# A minibinder at the surface of a HIT family protein

The target is a HIT family protein from Phycisphaerae.

Target sequence: MSKHNLARPHDESCVFCRIVAGSIPCHRIYEDDLVLSFLDIGPVTPGHVLLIPKAHHATVMTAPPELMAELGRRLPKLARAVTQAVSCPACHVLLNSGVEAMQSVAHLHYHIIPRRLGDSFHVPWPAGKIDTATAQSLVARIGEILNEA

Starting binder sequence: GKEFKMTAKELREELKKMGLSPFEANDILIEILILLMHGDSMDDAEKKIKEISKDSFSKHIEKIFKILGGADKESIESFLKNFLKI

Every structure and outcome described here is a computational prediction, and none has been tested in the laboratory.

## Binder helix 2 and the target's Ser104 loop

Trial 1 makes the binder mutation Phe23Ser, which is predicted to be very harmful. In the starting design, this ring on helix 2 lies against a target loop, meeting Val99, Gln103, Ser104, Val105 and Ala106. With serine, the binder can no longer be placed reliably on the target. Such a small, polar side chain probably leaves too much of the loop uncovered.

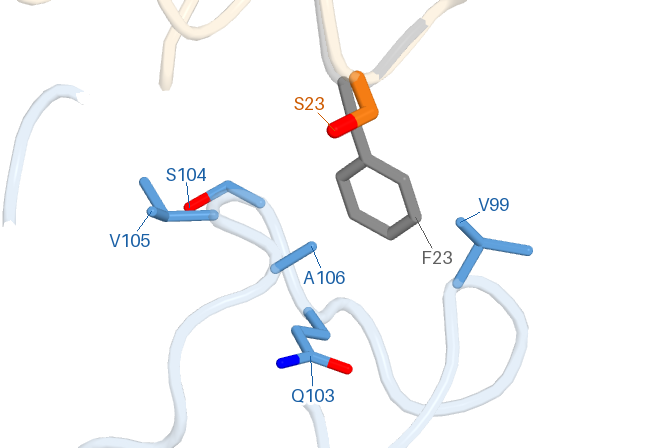
Phe23Ser is overlaid on the earlier pose beside target Val99 and Gln103 to Ala106, with the old side chain gray, the new one orange and target residues blue. Each close-up shows one of several predicted models, with close polar atoms joined by dashes; a bond that most other predictions lack is treated as absent in the text.

Trial 2 combines Lys16Glu with Asn26His, and the pair is predicted to weaken binding greatly. Binder Lys16, on helix 1, has no lasting contact with the target, whereas Asn26 on helix 2 forms a hydrogen bond to the backbone of target Ser104. The variant has no dependable binding position. A bulkier histidine may be unable to reproduce the amide's bond, although the charge reversal at position 16 could also contribute.

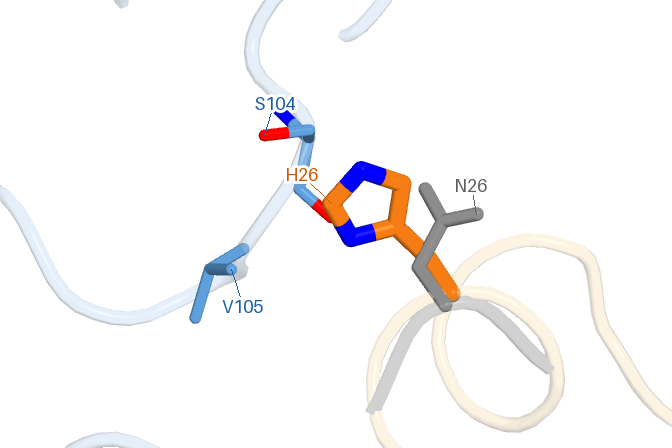
Asn26His is superimposed on the earlier pose, next to target Ser104 and Val105.

## The target's Val15 helix and Ser104 loop

In trial 3, Glu31Asp and Ile86Val together are predicted to be harmless, with no clear gain, so the starting design is kept. Binder Glu31, on helix 2, rests against target Val15, Arg18 and Ile24 and forms a salt bridge with the arginine. The shorter aspartate retains the bridge and the Ile24 contact. At the binder's C terminus, Ile86 meets target Ile41, while valine only grazes target Ser104. Both mutations preserve the side chain's chemical character, which may be why they are tolerated.

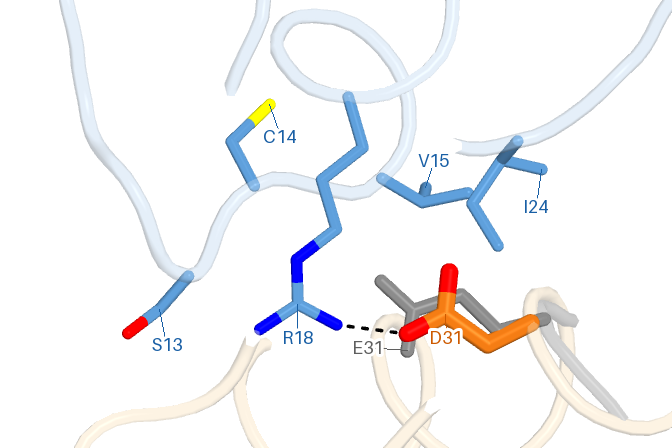
Glu31Asp is shown with target Ser13, Cys14, Val15, Arg18 and Ile24.

Phe23Tyr and Glu31Ala, in trial 4, are predicted to strengthen binding, and both are carried forward. Tyrosine keeps the ring's contacts and adds hydrogen bonds to target Gln103 and the backbone of target Val99. Ala31 gives up the salt bridge and only brushes target Val15 and Ile24, so that bridge is evidently dispensable here. Elsewhere, binder Asp27 reaches target Ser13, binder Ile86 gains a backbone hydrogen bond with target Gly42, and the backbone of binder Ile52 loses one to target Arg18. A hydroxyl that finds polar partners is an attractive explanation, but the two mutations cannot be credited separately.

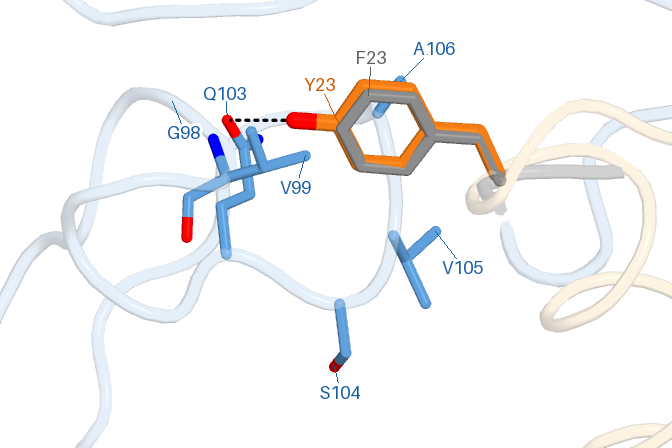
Phe23Tyr is shown beside target Gly98, Val99 and Gln103 to Ala106.

Trial 5 introduces Asp27Leu and Ile86Val, a combination predicted to be severely harmful. In the best design so far, Asp27 on helix 2 sits against target Ser13, Cys14 and Val15 and hydrogen-bonds to the Val15 backbone. Binder Ile86 contacts target Ile41 and Gly42. No trustworthy placement emerges for the variant. Leucine has no polar side-chain atoms to accept a hydrogen bond, and since Val86 was tolerated in trial 3, albeit in another background, position 27 is the likelier cause.

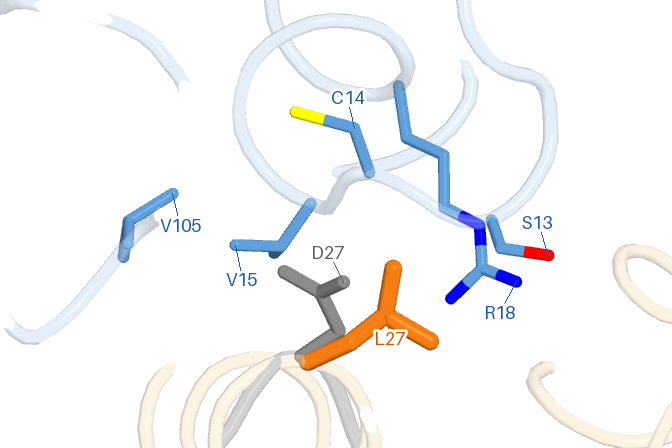
Asp27Leu is overlaid on the earlier pose among target Ser13, Cys14, Val15, Arg18 and Val105.

Trial 6 pairs Asp27Tyr with Ala31Val and is predicted to weaken binding sharply. The position of the binder again becomes uncertain, so no new contacts can be described. Tyrosine is polar at its tip but probably too long to copy the aspartate's bond to the target Val15 backbone. Valine, one helical turn away, adds bulk where alanine only skims target Val15 and Ile24, and its branching suits a helix less well. Either mutation could be responsible.

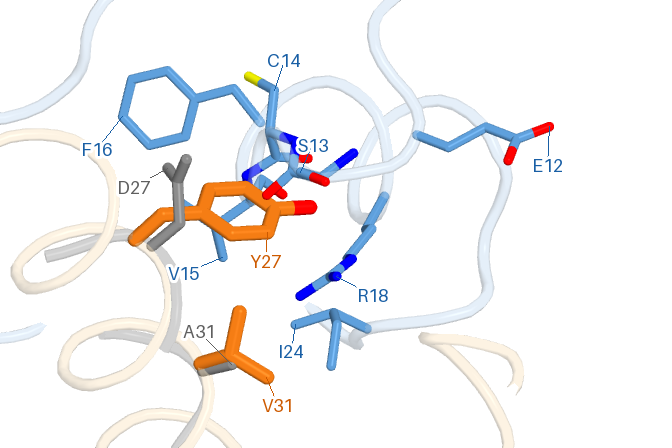
Asp27Tyr and Ala31Val are superimposed on the earlier pose, near target Glu12 to Phe16, Arg18 and Ile24.

Tyr23Leu, alone in trial 7, is predicted to be highly harmful. The tyrosine's ring contacts and its hydrogen bonds to target Val99 and Gln103 give way to a complex with no well-defined arrangement. Missing hydrogen bonds are unlikely to be the whole explanation, because the starting design docks with phenylalanine here. Taken with the serine result, this suggests that the target loop needs a broad, flat ring, and that hydrophobicity alone is insufficient.

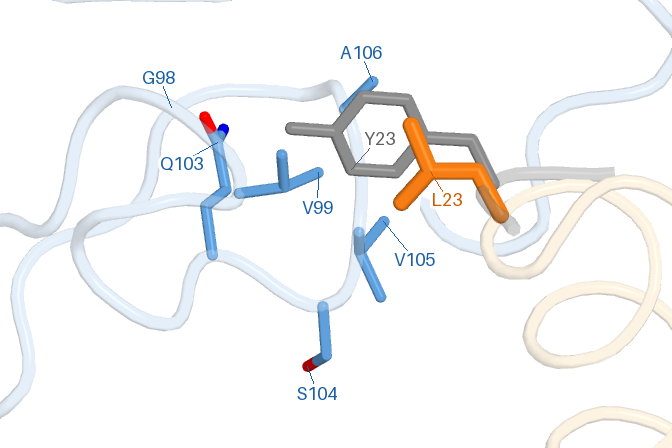
Tyr23Leu is shown with target Gly98, Val99 and Gln103 to Ala106.

## Both ends of helix 2 and the binder's C terminus

His38Phe, alone in trial 8, is predicted to be helpful and joins the best design so far. Toward the far end of binder helix 2, histidine and phenylalanine both lie against target Pro25, Cys26 and His27. Binder Ile52 also gains contact with target Ser23. Since position 38 keeps the same partners, the benefit probably comes from the character of the ring. Phenylalanine is less costly to remove from water than histidine, and aromatic faces pair well with proline.

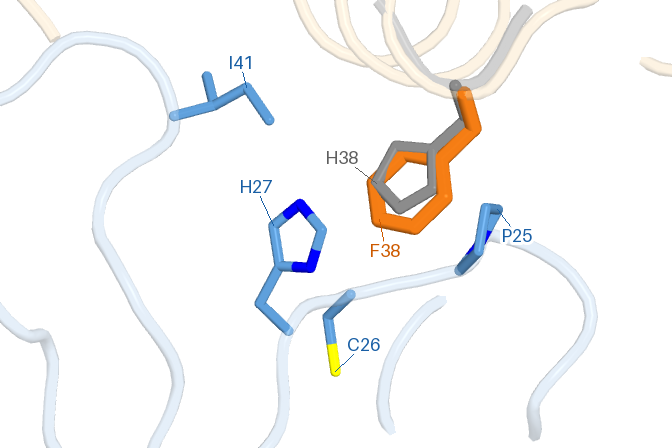
His38Phe is shown beside target Pro25, Cys26, His27 and Ile41.

For trial 9, Asp27Glu with Leu84Gln, the prediction is much weaker binding. Glutamate keeps the hydrogen bond to the target Val15 backbone and still meets target Cys14, but loses the aspartate's close fit against Ser13 and Val15. On binder helix 5, leucine and glutamine alike make only glancing contact with target Ser104. Binder Leu35 loses target Ile24, and binder Ile86 trades target Ile41 for Phe121. The longer acid may shift helix 2, though a polar residue at position 84 could instead disturb the binder's own fold.

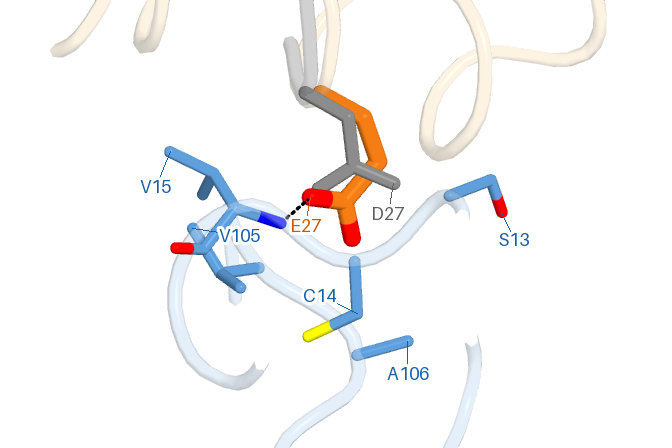
Asp27Glu is shown with target Ser13, Cys14, Val15, Val105 and Ala106.

Trial 10 brings together Tyr23Phe and Ile86Arg, which are predicted to be very harmful. The first removes the hydroxyl from a side chain that hydrogen-bonds to the target Val99 backbone. The second places a long, charged side chain where isoleucine meets target Ile41 and bonds through its backbone to target Gly42. The resulting binder has no convincing docked position. Phenylalanine was workable in the starting design, so its effect may depend on the other mutations present.

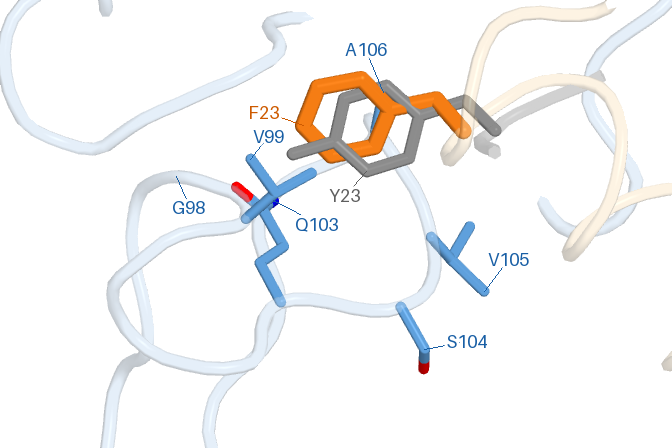
Tyr23Phe is shown next to target Gly98, Val99 and Gln103 to Ala106.

Trial 11 brings together Ser53Phe and Ile86Arg, which are predicted to strengthen binding, and both are retained. On binder helix 3, a serine that hydrogen-bonds to target Arg18 becomes a ring spanning target Ser13, Arg18 and Ile24. Arg86 leaves target Ile41 and Gly42 and only lightly touches target Met102 and His111. Binder Ile52 regains its backbone bond to Arg18, binder Phe57 reaches Ser13, and binder Asp55 comes near the similarly charged target Glu12. Meanwhile, binder Asp27 and Leu35 lose contact with Ser13 and Ile24, respectively.

The new ring's broad coverage makes it the more plausible source of the gain, although it is never tested alone. Arginine is clearly tolerable at position 86 in this setting, which shifts suspicion in trial 10 toward the loss of the tyrosine hydroxyl.

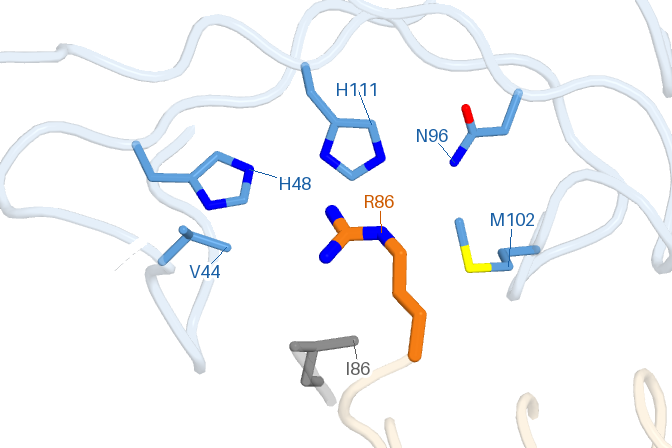
Ile86Arg is shown with the old binder laid onto the new pose, near target Val44, His48, Asn96, Met102 and His111.

## The target's Pro25 loop and the surrounding contacts

Ile34Pro and Phe38Ser, the mutations of trial 12, are predicted to weaken binding drastically. Binder Ile34 spans target Ile24, Pro25 and Ile41, whereas proline reaches only Ile41. Ser38 keeps no stable contact where the ring covered target Pro25 to His27. The losses spread to binder helix 3, with Ile52 leaving target Ser23 and Phe53 leaving target Arg18. Both mutations remove nonpolar surface, and proline, which lacks a backbone NH, may also distort helix 2.

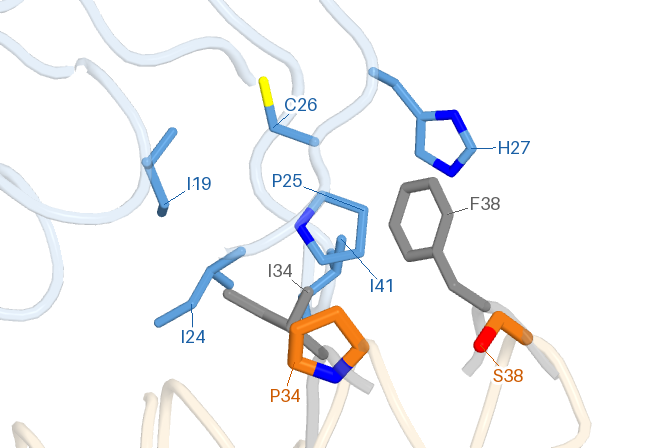
Ile34Pro and Phe38Ser are shown with target Ile19, Ile24 to His27 and Ile41.

In trial 13, Phe38Val with Asp55Tyr is predicted to be harmful. Valine still meets target Pro25 but falls short of Cys26 and His27, which both histidine and phenylalanine reach. Tyr55, in a binder loop, removes the negative charge near target Glu12 but makes only faint contact with it. Any relief of repulsion appears too small to offset the smaller footprint at position 38, though the effects are not separated.

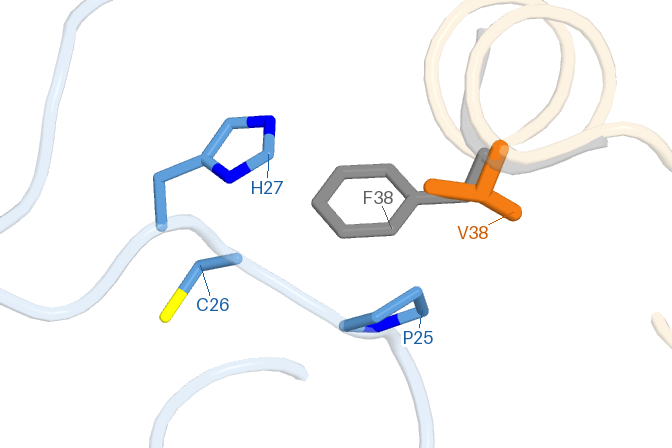
Phe38Val is shown beside target Pro25, Cys26 and His27.

Weaker binding is predicted for trial 14, which combines Asn26Gln and Arg86Ala. Binder Asn26 nestles against target Ser104 and hydrogen-bonds to its backbone, while glutamine only grazes it. Ala86 exchanges the arginine's light contacts with target Met102 and His111 for a backbone hydrogen bond to Ser104. Binder Asp27 also loses its bond to the target Val15 backbone. The longer amide may unsettle this turn of helix 2, but a contribution from position 86 cannot be excluded.

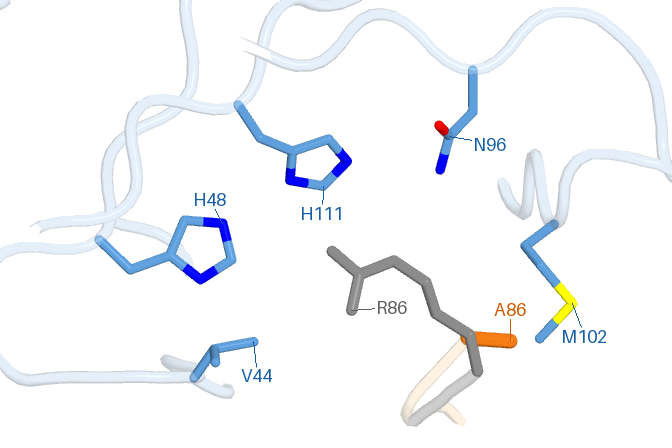
Arg86Ala is shown with target Val44, His48, Asn96, Met102 and His111.

Trial 15 tests Ile52Phe alone, and the mutation is predicted to be harmful. On binder helix 3, both residues contact target Arg18, Ser23 and Ile24 and form a backbone hydrogen bond to Arg18. The differences lie nearby, where binder Phe53 loses Arg18, binder Phe57 loses target Ser13, and binder Asp55 moves away from target Glu12. The larger ring seems to keep its own partners by displacing its neighbours.

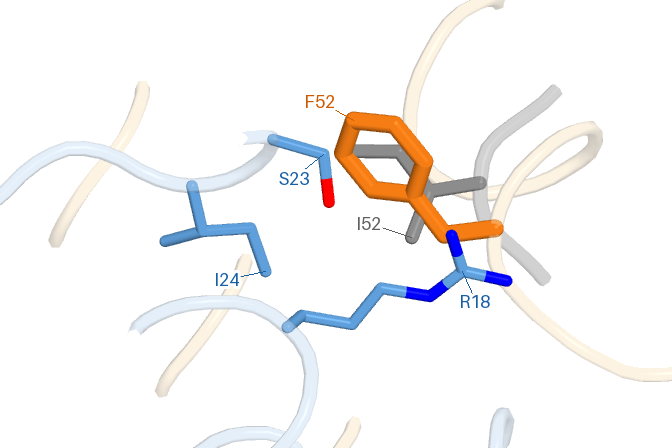
Ile52Phe is shown next to target Arg18, Ser23 and Ile24.

Trial 16 combines Asp27Ala and Ile30Lys and is predicted to weaken binding greatly. Alanine loses the hydrogen bond to the target Val15 backbone and makes only marginal contact with target Ser13 and Val15. One turn along helix 2, lysine keeps the isoleucine's contact with Val15 and extends to target Val105, while binder Phe38 gains target Ile41. These additions do not compensate, perhaps because a hydrogen bond is lost just as a charge is brought against nonpolar valines.

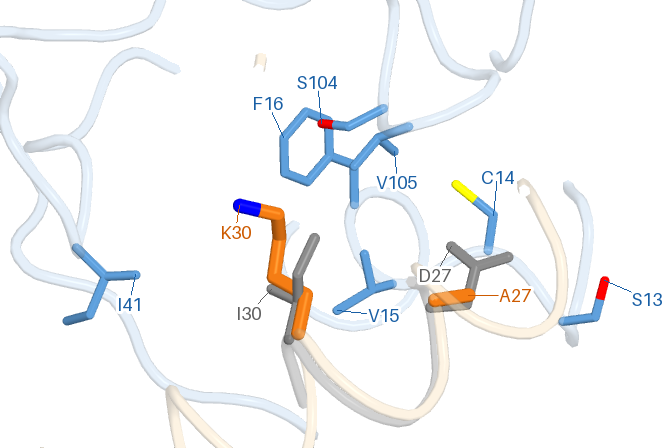
Asp27Ala and Ile30Lys are shown with target Ser13 to Phe16, Ile41, Ser104 and Val105.

## The whole interface

The best design overall is that of trial 11, carrying Phe23Tyr, Glu31Ala, His38Phe, Ser53Phe and Ile86Arg. It is predicted to bind much more strongly than the starting design, and its interface is modelled with confidence.

Final binder sequence: GKEFKMTAKELREELKKMGLSPYEANDILIAILILLMFGDSMDDAEKKIKEIFKDSFSKHIEKIFKILGGADKESIESFLKNFLKR

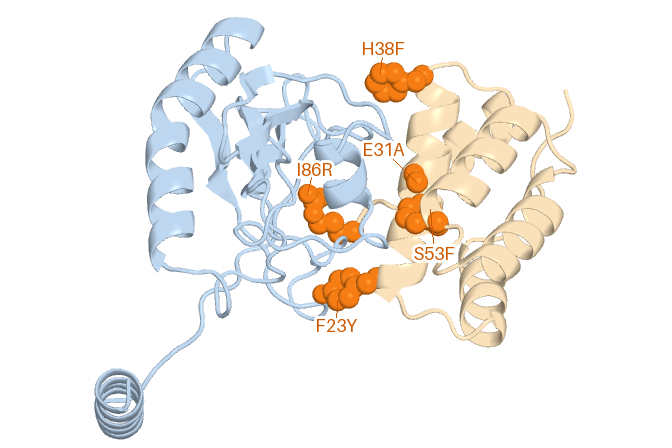
The final complex is shown with the target pale blue, the binder pale orange and the side chains that differ from the start as orange spheres.

## What this target wants from a binder

The predictions favor a helix with an aromatic ring at each end of its contact face. Binder position 23 needs a ring against the target's Val99 to Ala106 loop, preferably tyrosine with its added hydrogen bonds. Position 38 does best with phenylalanine over target Pro25, Cys26 and His27. Small or aliphatic replacements fare poorly at both sites.

Between the rings, the predictions favor short polar side chains that meet the target's backbone, with Asn26 at target Ser104 and Asp27 at target Val15. Every variant altering either does worse, although each carries a second mutation. Nonpolar Ile30 covers target Val15, while Ile34 and Met37 meet target Ile41. Position 31 can be alanine and needs no salt bridge. On helix 3, Ile52 and Phe53 cover target Arg18 and Ile24, whereas position 86 accepts varied chemistry.

The changes to avoid, on these predictions, are losing either ring on helix 2, lengthening the side chains at 26 and 27 or removing their polar groups, placing a charge at 30 or a proline at 34, and enlarging position 52.